A small, largely polar surface is an awkward thing to bind, because each polar group that gives up its water needs a partner in exchange. Our site, on a heavy-metal transporter from Enterococcus, is such a surface: a helix with neighbouring loops and strands, rich in threonines and charged side chains.

The target sequence: MTSYMQTVSIDGMKCTGCATTVRNTLETNKPLSVEKIDLKKGIVTFKTDSRLSLTLINQLLKDTKYTATKEFN

The starting antibody Fv: VH: QVQLVQSGAEVKKPGSSVKVSCKASGYTFTEFNIHWVRQAPGQGLEWMGIINPYDGDTYYNQRFKGRVTITADESTSTAYMELSSLRSEDTAVYYCAREWDDTTPLAYWGQGTLVTVSS VL: DIVMTQTPLSLSVTPGQPASISCRSSQSLVSSNGYKNLHWYLQKPGQSPQLLIYKASNRFSGVPDRFSGSGSGTDFTLKISRVEAEDVGVYYCMQYVGLRVTFGQGTKLEIK

Predicted complex (target, then binder):
Amino acid sequence: MTSYMQTVSIDGMKCTGCATTVRNTLETNKPLSVEKIDLKKGIVTFKTDSRLSLTLINQLLKDTKYTATKEFN
Amino acid sequence: QVQLVQSGAEVKKPGSSVKVSCKASGYTFTEFNIHWVRQAPGQGLEWMGIINPYDGDTYYNQRFKGRVTITADESTSTAYMELSSLRSEDTAVYYCAREWDDTTPLAYWGQGTLVTVSS
Amino acid sequence: DIVMTQTPLSLSVTPGQPASISCRSSQSLVSSNGYKNLHWYLQKPGQSPQLLIYKASNRFSGVPDRFSGSGSGTDFTLKISRVEAEDVGVYYCMQYVGLRVTFGQGTKLEIK
Repeated sequence: MTSYMQTVSIDGMKCTGCATTVRNTLETNKPLSVEKIDLKKGIVTFKTDSRLSLTLINQLLKDTKYTATKEFN
Repeated sequence: QVQLVQSGAEVKKPGSSVKVSCKASGYTFTEFNIHWVRQAPGQGLEWMGIINPYDGDTYYNQRFKGRVTITADESTSTAYMELSSLRSEDTAVYYCAREWDDTTPLAYWGQGTLVTVSS
Repeated sequence: DIVMTQTPLSLSVTPGQPASISCRSSQSLVSSNGYKNLHWYLQKPGQSPQLLIYKASNRFSGVPDRFSGSGSGTDFTLKISRVEAEDVGVYYCMQYVGLRVTFGQGTKLEIK
């Protein structure tokens, strides 16, 4: 199974509780696993079985106040 | 040291509301989420909901939707759980609990608050 | 909704003997990177619940090494290698995915 690693900026993460919400919401998608959250930079790194667009990531976050704004290569 | 200290036991009549407090100390209150869990006499644990004290975001167990309101007051480092339209089956010990980190939930627990609903 | 089912619901054990508690979930609790979103709690008589095992197999601070957790997918086990009198209480498995917490029904452990 091919594994993809993506790093995105997510606005609004200011605390560990914020990180909990983002991790939990993203991981509702079973192929997705959050590898790291950097609160200082507002960055999430996650692994999937297929690469996700920012549009799809934001669909996962739609019921939260958090928004993915940029993907890093 | 992390502490969660809850308000004292309450006796309520059916149809009324109860508001239980949970005062946090030993850490930055807005940094971690607070959960509420209850336990009826002789029964298991039932999750009620969660609040992020940083921004007030809440998520509730659907079983309680419409009857439970969870709030947080940063100025007093206190979370609250209010349960309305009380019934006798709401007789339970109510706990607040804090996560340890973003991957490890419910590590620190309050002492519990007994709420008795009786005619 | 993820349903958590514990077996047995009650367990009576002679001191010094092992005990084993099973927890089955209605959906996999394992993410693609192997993270196991399953936790174990003990509630001793008259006390608040306490975290024993997090992420299926990690002992929380201060938990004796006679407690161990294992499992993957939908099947998880808590083992006590040698039961002591202080281990009496109710054991709960718990999952936390999608901003929803679900507990198993509990397993009451007693000393025979």

All structures and binding effects here are predicted by computation rather than measured at the bench. Numbering runs sequentially along each chain, and antibody residues are labelled heavy or light. Each design is built on, and compared with, the best so far, called the reference.

We begin with isoleucine in place of heavy Glu31 and phenylalanine in place of heavy Tyr54. The short version: far worse predicted binding. In the reference, the glutamate lies against target Cys15 and Thr16 and hydrogen bonds to Thr16 and Gly17, while the tyrosine covers target Lys14 and Cys15. Neither new residue can be placed reliably, so lost hydrogen bonding is only a plausible cause.

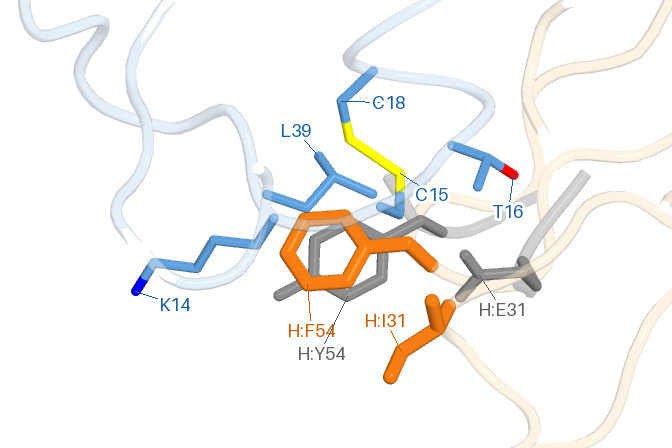
Isoleucine in place of heavy Glu31 and phenylalanine in place of heavy Tyr54, with old side chains gray, new ones orange, and target residues, including Lys14, Cys15 and Thr16, blue. Only one of the repeated predictions is pictured each time, with dashes for its possible hydrogen bonds; a bond that most other predictions lack is treated as absent in the text.

Next comes alanine in place of light Phe60. Its predicted effect on target binding: probably a wash. Neither side chain keeps hold of the target, and a new hydrogen bond from light Gln27 to target Lys30 brings no evident benefit. The starting design remains the reference.

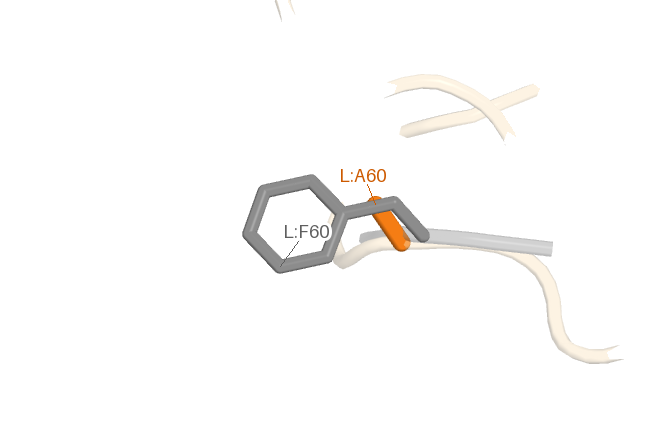
Alanine in place of light Phe60, with no target residue near enough to draw.

With glutamine in place of light Val30, the modelled complex seems more tightly bound. Neither residue makes lasting contact with the target, so the contacts do not explain the gain. This design becomes the reference.

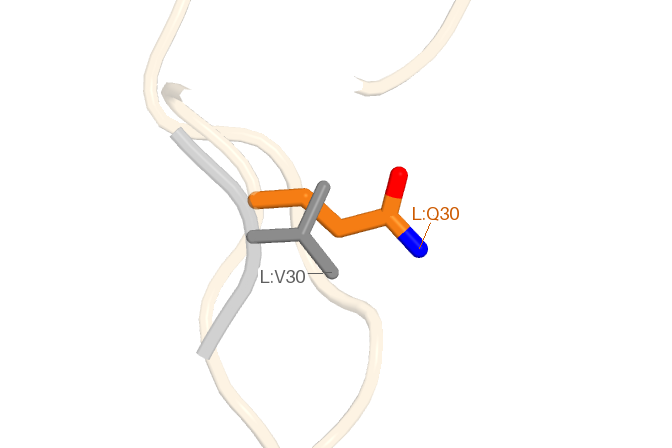
Glutamine in place of light Val30, with no target residue in drawing range.

Now take serine in place of heavy Phe32 and arginine in place of light Tyr96. In short, predicted binding is far worse. The phenylalanine rests on target Thr16 and the tyrosine on target Thr20 and Asn24, whereas the positions of their replacements are uncertain. Losing aromatic packing may be costly, but we cannot divide the blame.

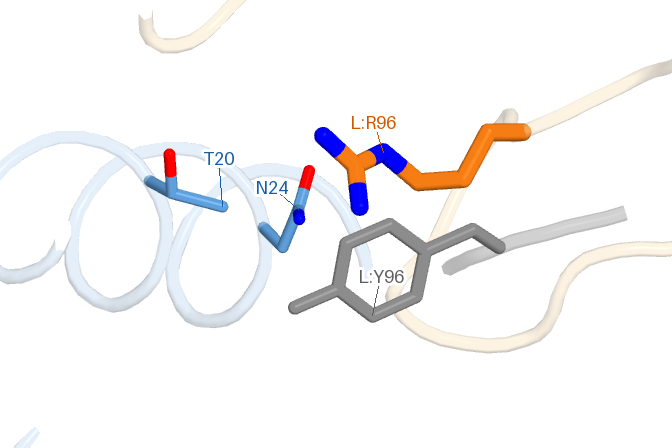
Arginine in place of light Tyr96, beside target Thr20 and Asn24.

For phenylalanine in place of heavy Thr30, the computed verdict is probable impairment. Both residues merely graze target Cys15. The ring finds no extra packing, though the contacts do not show why it does harm.

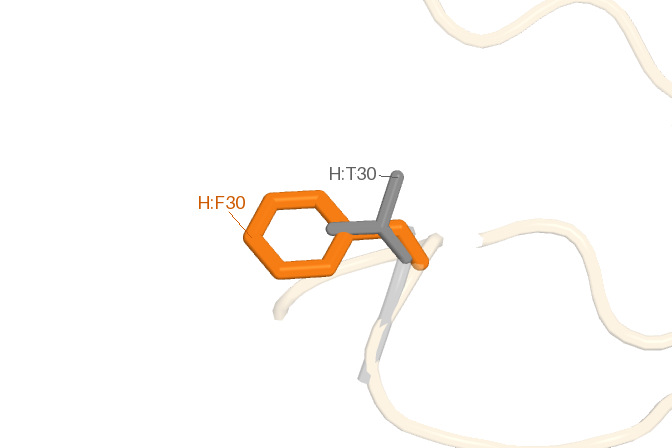
Phenylalanine in place of heavy Thr30, with no target residue close enough to show.

With arginine in place of light Tyr35 and asparagine in place of light Leu99, the complex is predicted to be more tightly bound. The tyrosine only brushes target Arg23 and Glu27; the arginine forms a salt bridge with Glu27, despite the like charge of Arg23 nearby. The asparagine trades leucine's contacts with target Thr21 and Asn24 for a hydrogen bond to target Thr25. Light Asn33 also gains contacts with target Ser33 and Glu35, while light Tyr96 leaves target Asn24. Polar partners may suit this polar patch, but neither mutation is tested alone. Both enter the reference.

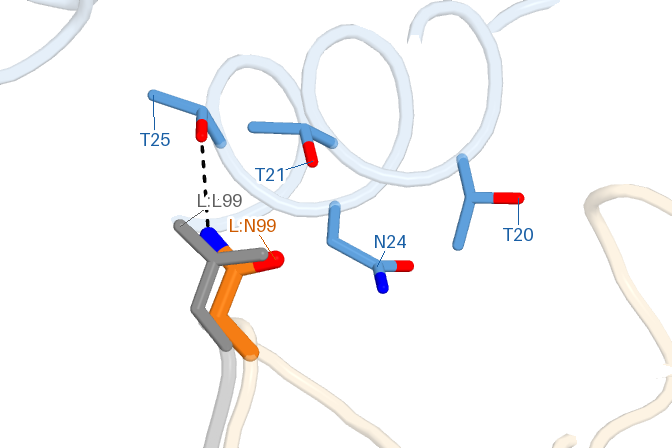
Asparagine in place of light Leu99, among target Thr20, Thr21, Asn24 and Thr25.

Consider leucine in place of heavy Asp101 and valine in place of heavy Asp102. The prediction, briefly: likely worse binding. Heavy position 101 stays at the fringe either way. Heavy Asp102, however, sits against target Ala19 and Thr20 and pairs with target Arg23. Valine touches target Thr16 and Ala19 but cannot form that salt bridge, which may explain the loss.

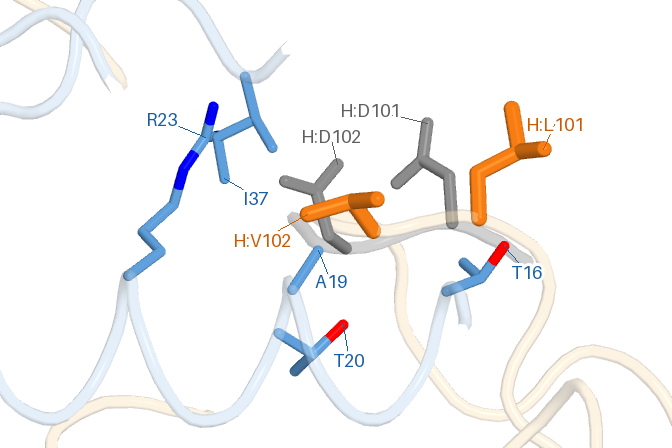
Leucine in place of heavy Asp101 and valine in place of heavy Asp102, near target Thr16, Ala19, Thr20 and Arg23.

Aspartate in place of light Ser28 computes as a probable wash. Both residues only skim target Lys30, and no salt bridge forms: nearby opposite charges need not pair. The reference keeps its serine.

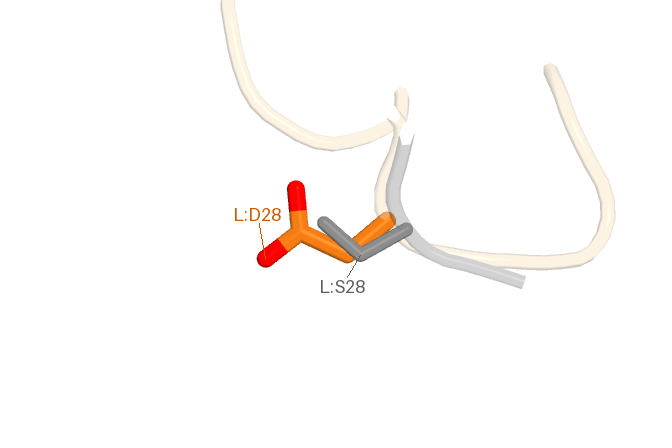
Aspartate in place of light Ser28, with no target residue near enough to appear.

With glycine in place of heavy Asn33 and tyrosine in place of heavy Asp102, the modelled complex seems far more loosely bound. Glycine gives up the asparagine's packing and hydrogen bond at target Gly17. Tyrosine spreads across target Ala19, Thr20, Arg23 and Ile37, but the salt bridge to Arg23 goes, as does that between heavy Asp55 and target Lys65. Broader contact apparently cannot repay these losses.

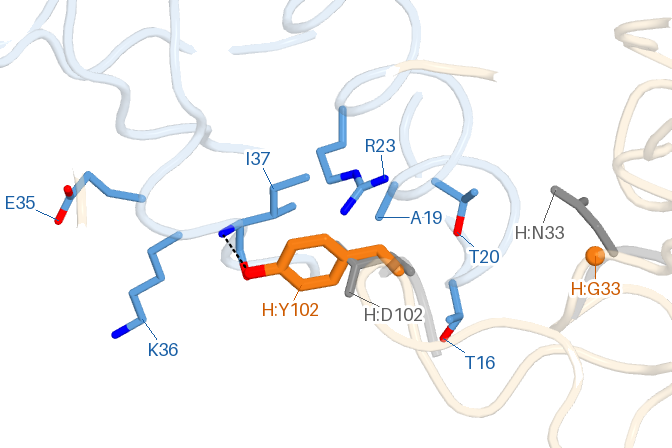
Glycine in place of heavy Asn33 and tyrosine in place of heavy Asp102, with target residues including Ala19, Thr20, Arg23 and Ile37.

Now put aspartate in place of heavy Glu99 and tyrosine back in place of light Arg35. The short version: much weaker binding is expected. Aspartate keeps the charge but loses the hydrogen bond to target Thr20, presumably because it is one methylene shorter. Tyrosine lies against target Glu27 without the salt bridge. Either mutation could contribute.

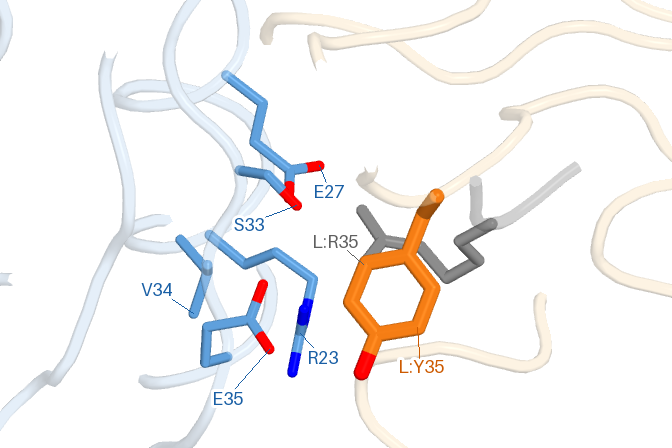
Tyrosine in place of light Arg35, near target Arg23, Glu27 and Ser33.

Aspartate in place of heavy Glu31 gives a predicted impairment. The backbone hydrogen bonds to target Thr16 and Gly17 survive, but the side-chain bonds to Thr16 disappear, along with packing against it and target Cys15. Since the charge is unchanged, this single mutation suggests that reach matters.

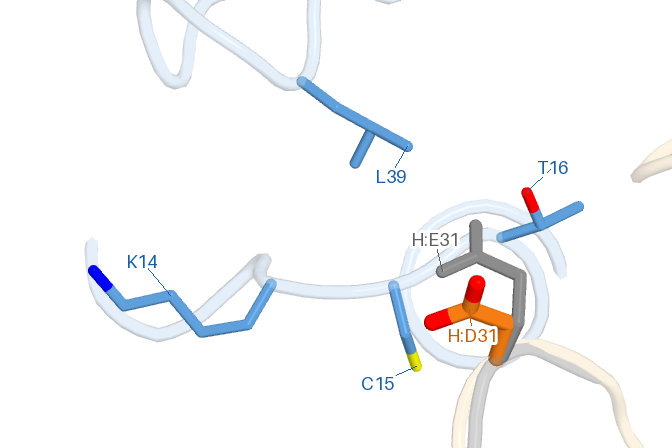
Aspartate in place of heavy Glu31, beside target Lys14, Cys15 and Thr16.

With asparagine in place of heavy Glu99, the computed complex seems much more loosely bound. The hydrogen bond to target Thr20 is lost, as is the one from heavy Asn33 to target Gly17. Both shorter replacements, charged or neutral, thus miss the threonine, which suggests that glutamate's length is needed.

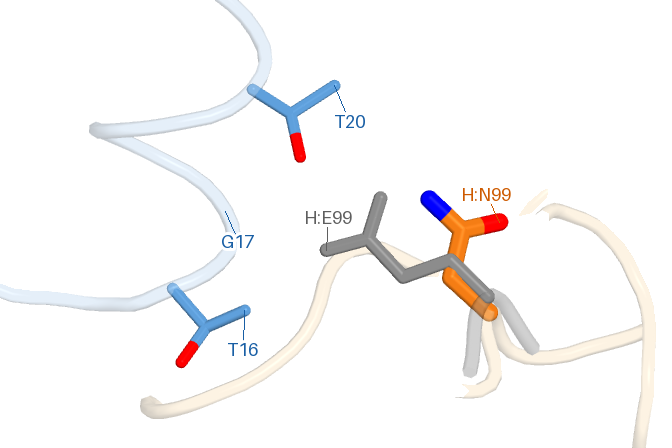
Asparagine in place of heavy Glu99, near target Thr16, Gly17 and Thr20.

Take threonine in place of heavy Tyr59 and serine in place of light Asn33. In brief, binding is predicted to worsen. Threonine loses the ring's contact with target Thr21. Serine hydrogen bonds to target Ser33 and Glu35 but lacks the asparagine's packing against them, and light Asn99 shifts its hydrogen bond from target Thr25 to Asn24. The smaller side chains may fill the interface less well.

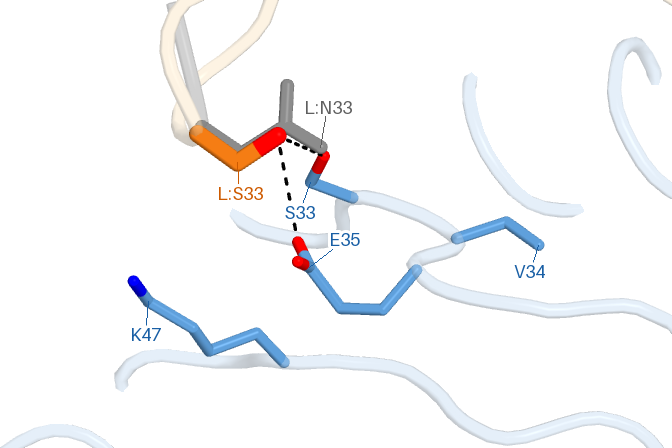
Serine in place of light Asn33, beside target Ser33, Val34, Glu35 and Lys47.

For aspartate in place of heavy Glu31 together with asparagine in place of heavy Glu99, the prediction is severe impairment. The glutamates' side-chain hydrogen bonds to target Thr16 and Thr20 vanish, as in the single mutants. Neither mutation rescues the other.

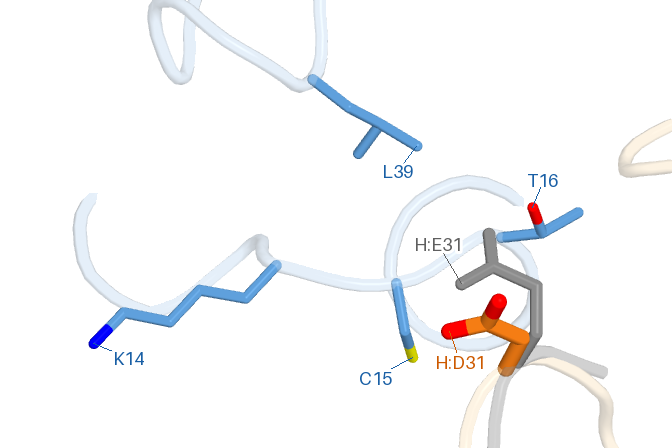
Aspartate in place of heavy Glu31, with target Lys14, Cys15, Thr16 and Leu39.

With serine in place of heavy Thr103 and leucine in place of light Arg35, the modelled complex seems more loosely bound. Serine, lacking threonine's methyl group, scarcely reaches target Arg23. Leucine exchanges the salt bridge to target Glu27 for contact with target Ser33, and light Asn33 loses its packing against target Glu35. These effects cannot be separated.

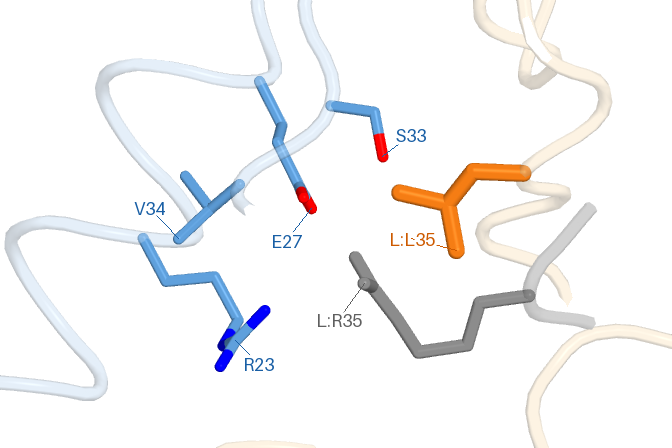
Leucine in place of light Arg35, near target Arg23, Glu27, Ser33 and Val34.

Now consider isoleucine in place of heavy Thr103 and glycine in place of light Ser31. The short version: better predicted binding. Like threonine, isoleucine rests on target Arg23, and it may better suit that residue's aliphatic stem. Glycine, like the serine, hardly meets the target, but its flexibility may help light Ser32 make a new backbone hydrogen bond with target Pro31. Heavy Glu99 gains packing against target Thr20, and the backbone of heavy Asp102 bonds to target Arg23. Notice that light Arg35 loses its salt bridge to target Glu27, so that pairing seems dispensable. Neither mutation earns sole credit, and both are kept.

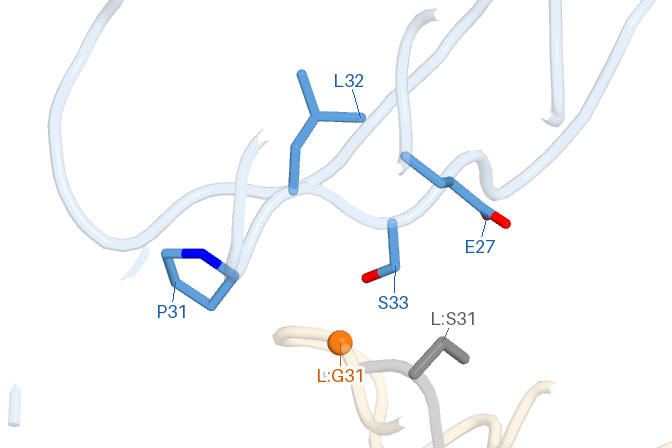
Glycine in place of light Ser31, near target Glu27, Pro31, Leu32 and Ser33.

This design is the best overall, carrying heavy Ile103 and light Gln30, Gly31, Arg35 and Asn99. It is predicted to bind far better than the start, with moderate confidence in the modelled interface.

Its sequence: VH: QVQLVQSGAEVKKPGSSVKVSCKASGYTFTEFNIHWVRQAPGQGLEWMGIINPYDGDTYYNQRFKGRVTITADESTSTAYMELSSLRSEDTAVYYCAREWDDITPLAYWGQGTLVTVSS VL: DIVMTQTPLSLSVTPGQPASISCRSSQSLQGSNGRKNLHWYLQKPGQSPQLLIYKASNRFSGVPDRFSGSGSGTDFTLKISRVEAEDVGVYYCMQYVGNRVTFGQGTKLEIK

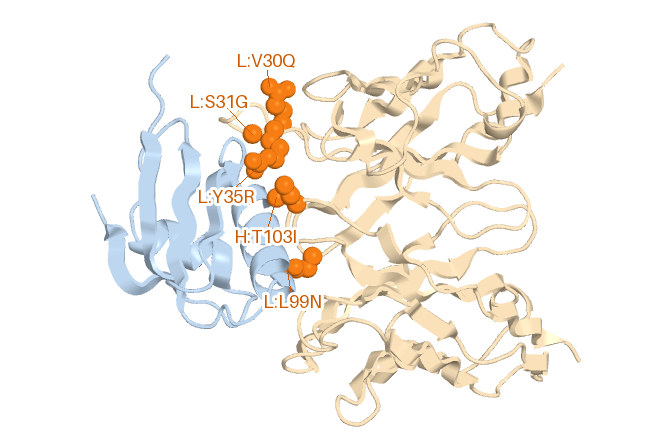
The whole final complex, with the target pale blue, the antibody pale orange, and side chains that differ from the start as orange spheres.

What, then, does this target want? Most clearly, the predictions favor glutamates at heavy 31 and 99, long enough to hydrogen bond with target Thr16 and Thr20. Paired mutations give less direct support for meeting target Arg23 with an aspartate at heavy 102 and a branched, nonpolar side chain at heavy 103. They likewise favor keeping heavy Asn33 against target Gly17, and aromatic packing from heavy Phe32, Tyr54 and Tyr59 and light Tyr96.

Elsewhere on the light chain, the favored combination is polar and flexible: asparagine at 33 against target Ser33 and Glu35, asparagine at 99 by target Thr25, arginine at 35, glycine at 31 and, for reasons unseen, glutamine at 30. The predictions argue against shortening either glutamate, adding a ring at heavy 30 and, more tentatively, trading the salt bridge at heavy 102 for bulk or shrinking side chains that already fit against the target.